Interviewer: The target is the C-terminal region of TonB from Moheibacter sediminis.

Target sequence: MIIYTIRQIQSNSDTQNEKPIIYTAIEKEAVFKGGDSKLNQYISQHLNIPESAHNFSGKVIVNFVVNEDGSVSNIEIKQTIPIELKNEIEKLFKNMPNWTPAKSEGKNVKMRKIFPVLFSGNE

Starting binder: GPITITPIKPAQEVTLKSILANILKKLGFPDDVKVTAEFDGNYAEMTIEDGDKIYKLDYIEVNVSYVDKEKGIVDVTVKIYDMRQVN

Predicted structure:
């Protein structure tokens, strides 16, 4: 994972053609209750690894939305992986406990999250 | 669904283009690469054409947070989870 941060001035000026437009500034990110360590623990404890994928190794990147009520939706895996593994990961994320939702301007907002799940391939 | 870059969003493309170009330079890409980017909220995807090579970044998270709300100063944080050559 590569992280890049750039500081800039977000203009509220009359320059409509140059307005930065795709992101609401977030005051608090969406988080799994108990943080990333609890999320990793939850996945490790609840993910069923099907027999067809027991030798699978690599990184499966899960793309999803945390809704205003903390529920998870819009689960996507764009990588080609064993279909039974894909189904189990989607099932796991769909049935997660509610997250603490993201906040912006004092309100709960939707936030898209990306989470890599690592498979060692040695079971 | 994913947000595609359309002709109706040229100002958006220009604003993010400088941020993305700086990131691509730091990743070691030459200055003459062709970049197409798609956005869906704080999620982005990029396709990079470096000569005959095509790279795909399908997992880009962009977060904007206030440093000084009254002055409109923000940090734009870009997280790239994966990059792959597709040809």

Designer: All structures and outcomes here are model predictions, so experiments might show something different.

Interviewer: In the first trial, do the binder replacements p.Tyr43Glu, p.Asn63Phe and p.Val76Ile raise, lower or preserve binding?

Designer: They raise predicted binding, and this variant becomes the template, the best design so far. On strand 2, Glu43 gives up tyrosine's contacts with target Asn63, Lys78 and Ile114 but forms a salt bridge with Arg112. On strand 4, Phe63 lies against target Ile26, Glu29 and Met111, where asparagine made scant contact. On strand 5, Ile76 keeps the backbone hydrogen bond to target Ile6. Charge pairing and extra buried surface may both help, but no single replacement can take the credit.

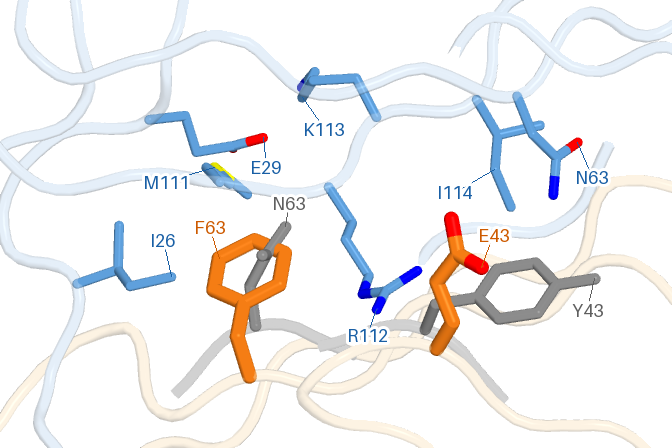
Binder p.Tyr43Glu and p.Asn63Phe near target Ile26, Met111 and Arg112, with old side chains gray, new ones orange and target residues blue. Only one of the repeated predictions is pictured each time, with dashes for its possible hydrogen bonds; the discussion ignores those that don't recur across predictions.

Interviewer: Could p.Lys26Asn, p.Gly41Leu and p.Phe63Ile cost the binder some grip?

Designer: Yes, the predicted grip loosens sharply, with no reliable placement of the binder. The template's helical Lys26 touches target Tyr4, loop residue Gly41 has no lasting contact, and Phe63 covers its patch. Losing the ring or glycine's flexibility might matter, but the effects are inseparable.

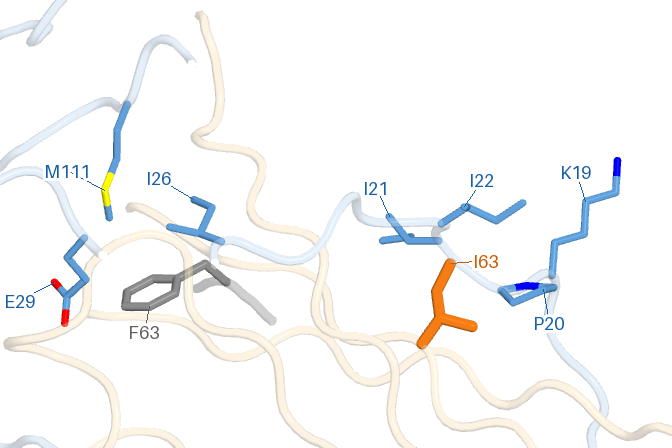
p.Phe63Ile near target Ile26, Glu29 and Met111, overlaid on the template's pose.

Interviewer: Does the p.Lys79Glu variant bind less well than the template?

Designer: Yes, far less well in the prediction, and its position is uncertain. Lys79, on strand 5, touches target Ile3 and pairs with Glu29, despite the nearby positive Lys113. Reversing the charge probably turns that pairing into repulsion.

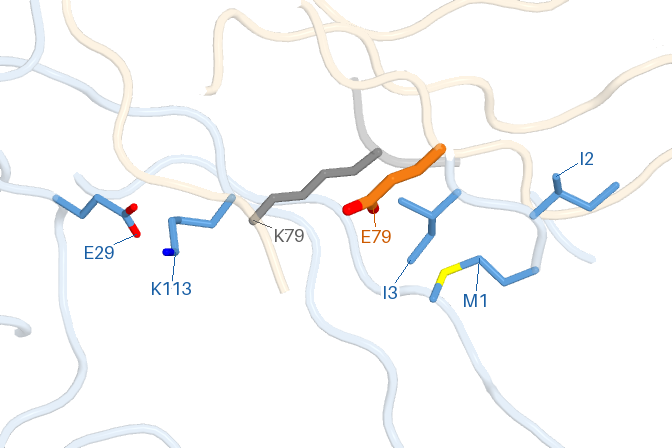
p.Lys79Glu with target Ile3, Glu29 and Lys113.

Interviewer: Would p.Leu27Glu be a step backward?

Designer: Yes, predicted binding worsens, and no dependable complex emerges. Leu27, in the helix, only grazes target Ile2. A charge may be unwelcome in this nonpolar spot, though so faint a contact explains little.

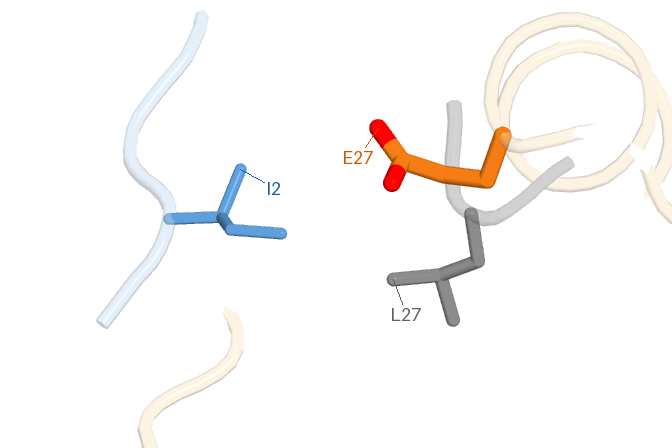
p.Leu27Glu near target Ile2, overlaid on the template's pose.

Interviewer: Does p.Glu61Asn raise, lower or preserve binding?

Designer: It raises computed binding and becomes the template. Glu61, on strand 4, sits near the target's equally negative Glu29. Asparagine loses a hydrogen bond to the backbone of target Ile114 but still touches that residue. Relief from repulsion probably outweighs the lost bond.

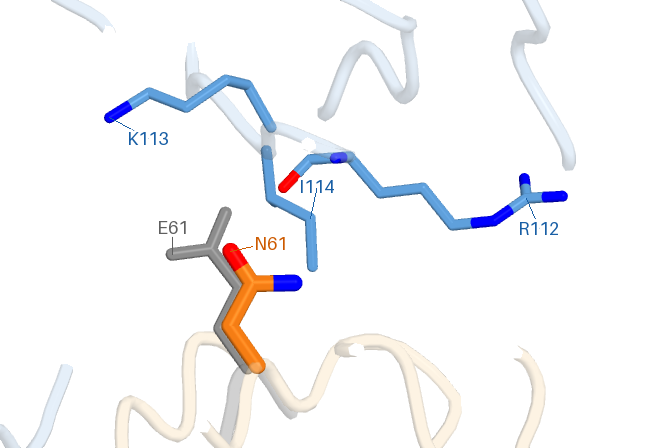
p.Glu61Asn with target Arg112, Lys113 and Ile114.

Interviewer: Could p.Ile80Met with p.Tyr81Gly loosen the grip?

Designer: Yes, the modelled grip is much weaker, with no trustworthy arrangement. In the template, Ile80 ends strand 5 with a backbone bond to target Ile2, and Tyr81 rests against target Met1, Ile114 and Pro116. Glycine cannot fill the ring's space, a plausible cause, though methionine may contribute.

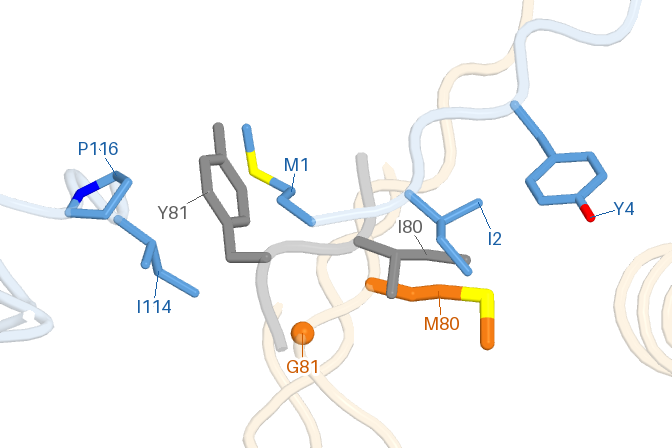
p.Ile80Met and p.Tyr81Gly with target Met1, Ile2, Ile114 and Pro116.

Interviewer: Does the p.Lys69Phe variant bind less well?

Designer: Yes, it is predicted to bind much less well and cannot be placed reliably. This loop lysine has no persistent target contact in the template, so the contacts leave the loss unexplained.

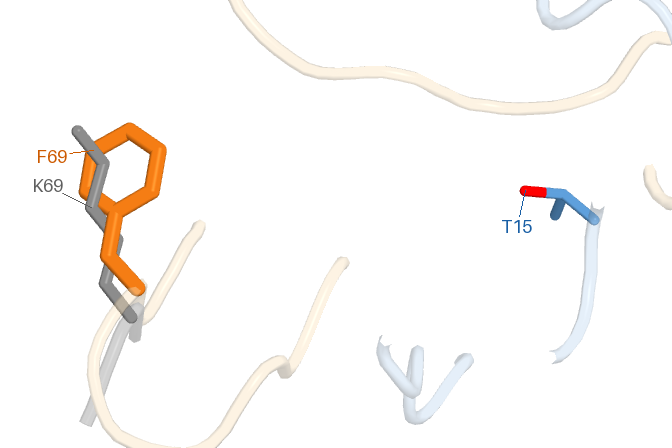
p.Lys69Phe near target Thr15.

Interviewer: Would p.Val78Ile set the binder back?

Designer: No, it is a predicted step forward, and the new template. Like valine, this strand 5 isoleucine bonds to the backbone of target Tyr4 and nestles against that residue. Binder Asn22 and Ile76 gain contacts with target Tyr4 and Ile6, respectively. The extra carbon may improve the fit while keeping the beta-branching that suits strands.

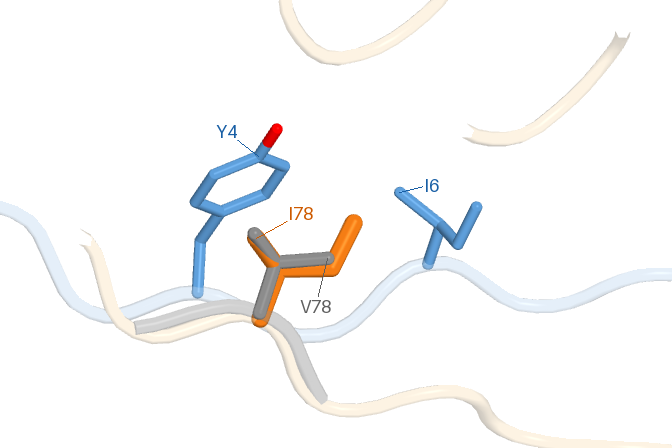
p.Val78Ile with target Tyr4 and Ile6.

Interviewer: What do p.Leu16Lys, p.Glu43Tyr and p.Asn61Leu together do to binding?

Designer: They lower it in the model. Helix position 16 loses a faint touch on target Tyr23. Tyr43 and Leu61 add nonpolar contact along target Arg112 to Ile114, but Glu43's hydrogen bond to target Asn63 and its salt bridges to Lys78 and Arg112 vanish. Those polar links may be worth more, although no replacement is isolated here.

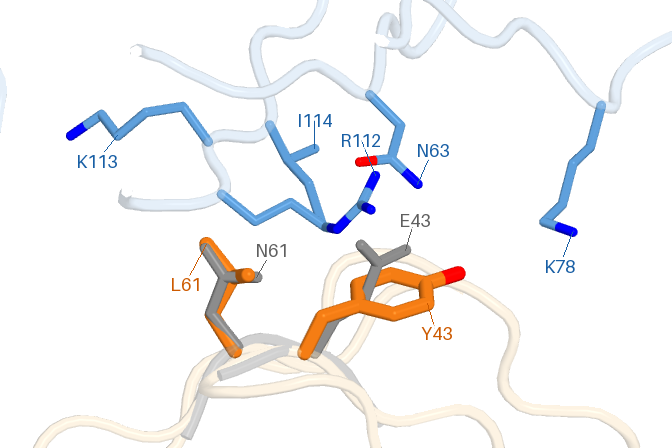
p.Glu43Tyr and p.Asn61Leu with target Asn63, Lys78, Arg112 and Ile114.

Interviewer: Could p.Pro2Tyr with p.Ile73Lys cost some grip?

Designer: Yes, a great deal by prediction, and the binder sits differently. Loop position 2, previously without stable contact, now brushes target Thr24, while strand 5 position 73 loses its contact with target Arg7. Lysine may be repelled by that arginine, but either replacement could be responsible.

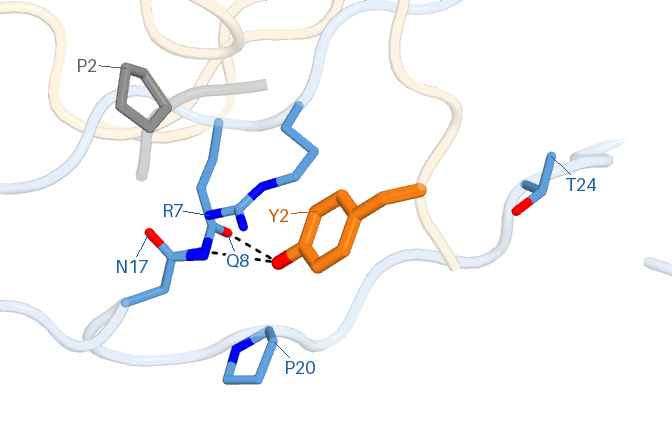
p.Pro2Tyr near target Pro20 and Thr24, with the template overlaid on the new pose.

Interviewer: Does the p.Ile78Leu variant bind less well than the template?

Designer: Yes, less well, as computed. Leucine keeps the backbone bond to target Tyr4 but loses the side-chain contact, and binder Asn22 also lets go of Tyr4. Both valine and isoleucine make that contact, so branching close to the backbone seems to matter.

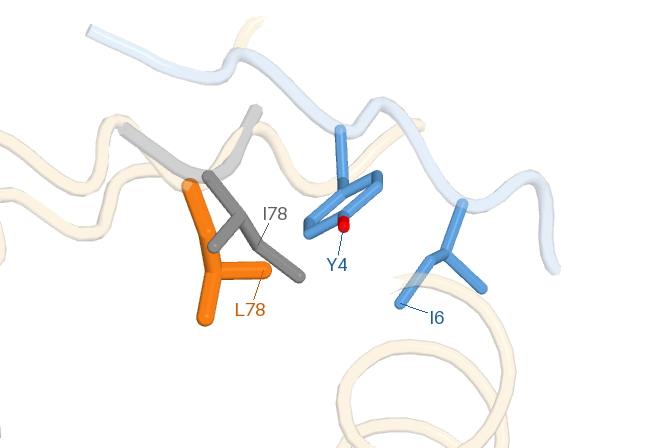
p.Ile78Leu with target Tyr4 and Ile6.

Interviewer: Would p.Ile5Val with p.Leu16Arg be a step backward?

Designer: No, the model has it as a step forward, and both enter the template. Neither loop Val5 nor helix Arg16 holds a target contact, and Leu16's light touch on target Tyr23 disappears. Binder Val67 and Val74 now meet Tyr23, and Ile78 reaches target Ile6. The benefit looks indirect, and its source is unclear.

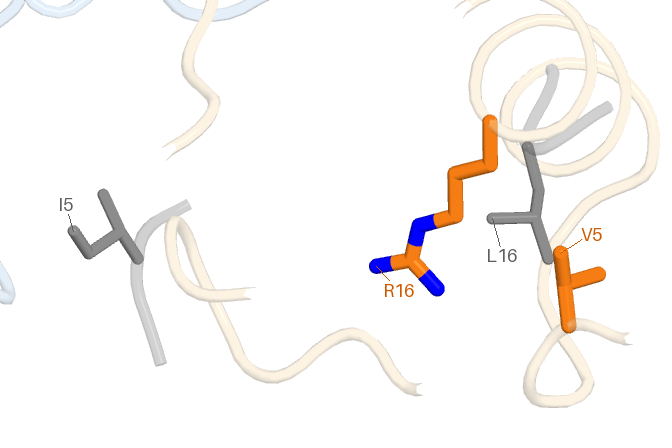
p.Ile5Val and p.Leu16Arg, with the earlier binder overlaid on the new pose and no target residue close enough to draw.

Interviewer: Does p.Lys9His raise, lower or preserve binding?

Designer: It greatly lowers predicted binding. This loop position goes from no regular contact to skimming target Lys19. Elsewhere, binder Tyr59 loses touch with target Asn63, and Tyr81 loses its backbone bond to target Lys59. Why histidine would cause this is unclear.

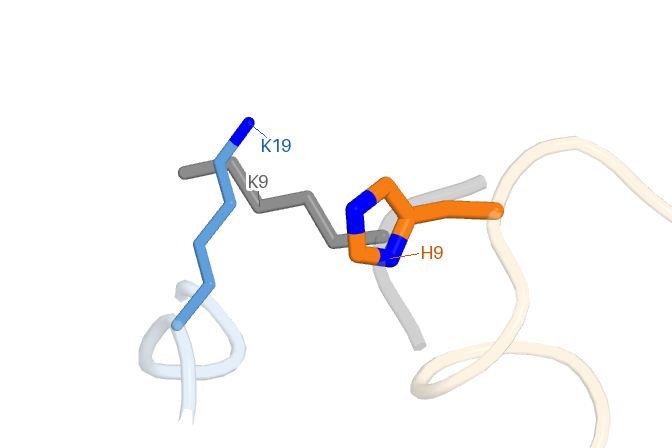
p.Lys9His near target Lys19.

Interviewer: Could p.Asp40Met weaken the grip?

Designer: No, the predicted grip tightens, and this becomes the template. On strand 1, aspartate's salt bridge with target Arg112 gives way to a hydrogen bond from methionine's backbone. With binder Glu43 also beside that arginine, a second acid may be dispensable, though that doesn't fully explain the gain.

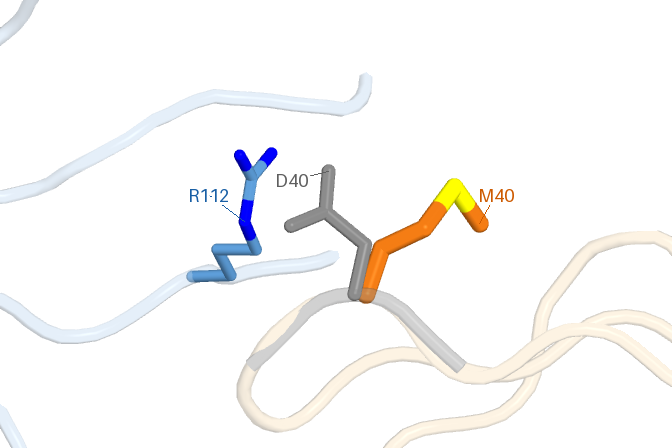
p.Asp40Met with target Arg112.

Interviewer: Does the p.Ile23Trp variant bind less well?

Designer: Yes, far less well in the model, which finds no convincing placement. Helical Ile23 makes only marginal contact with target Tyr4. Tryptophan's bulk may crowd the binder's core or the neighbouring target strand.

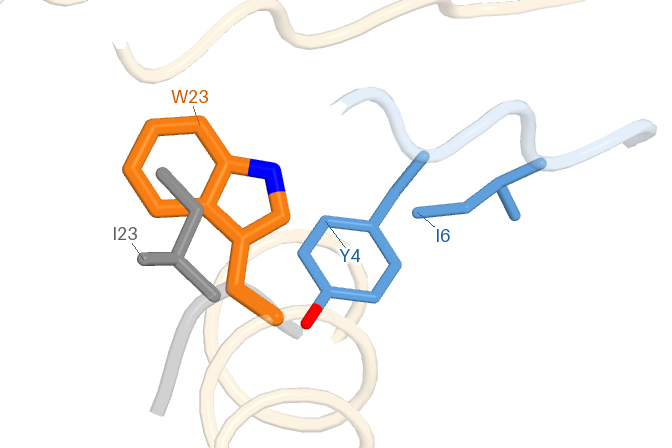
p.Ile23Trp with target Tyr4 and Ile6.

Interviewer: Would p.Glu43His be a step backward?

Designer: Yes, predicted binding worsens greatly. Histidine still touches target Arg112 but loses the hydrogen bond to target Asn63, and binder Asp58 loses its backbone bond to target Lys78. An acid probably suits these positive surroundings better, consistent with the tyrosine results.

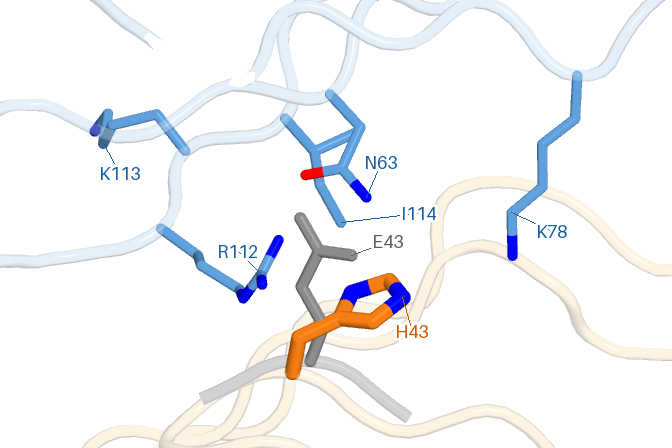
p.Glu43His with target Asn63, Lys78 and Arg112.

Interviewer: Which design is best overall?

Designer: The template carrying p.Ile5Val, p.Leu16Arg, p.Asp40Met, p.Tyr43Glu, p.Glu61Asn, p.Asn63Phe, p.Val76Ile and p.Val78Ile. It is predicted to bind far better than the start, with a confidently modelled interface.

Final sequence: GPITVTPIKPAQEVTRKSILANILKKLGFPDDVKVTAEFMGNEAEMTIEDGDKIYKLDYINVFVSYVDKEKGIVDITIKIYDMRQVN

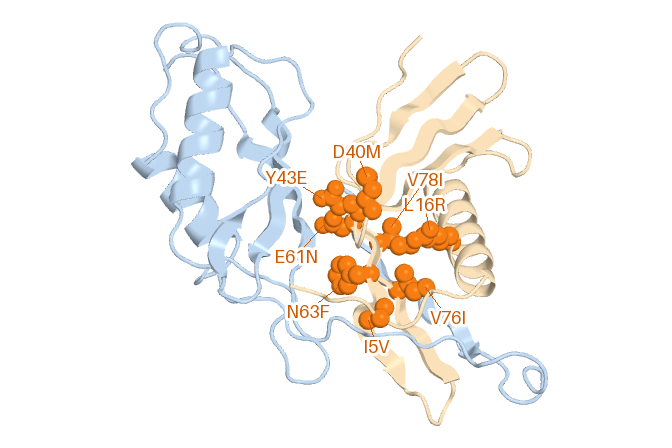
The whole final complex, with the target pale blue, the binder pale orange and side chains that differ from the start as orange spheres.

Interviewer: What does this target want from a binder?

Designer: The predictions favor a strand, binder residues 72 to 80, paired by backbone bonds with target Ile2 to Gln10. Along it, they favor isoleucine at 78 against target Tyr4 and Ile6, and a positive residue at 79 for target Glu29. Nearby, they favor glutamate at 43 by target Asn63 and Arg112, and neutral asparagine at 61. Binder Phe63, Tyr81 and Ile73 look worth keeping, though each changes only alongside other replacements.

They disfavor acids facing target Glu29, a charge at binder 27, tryptophan at 23, leucine at 78 and histidine at 43. Binder Lys9 and Lys69 also call for caution, since replacing either hurts predicted binding even though neither has a lasting target contact in the template.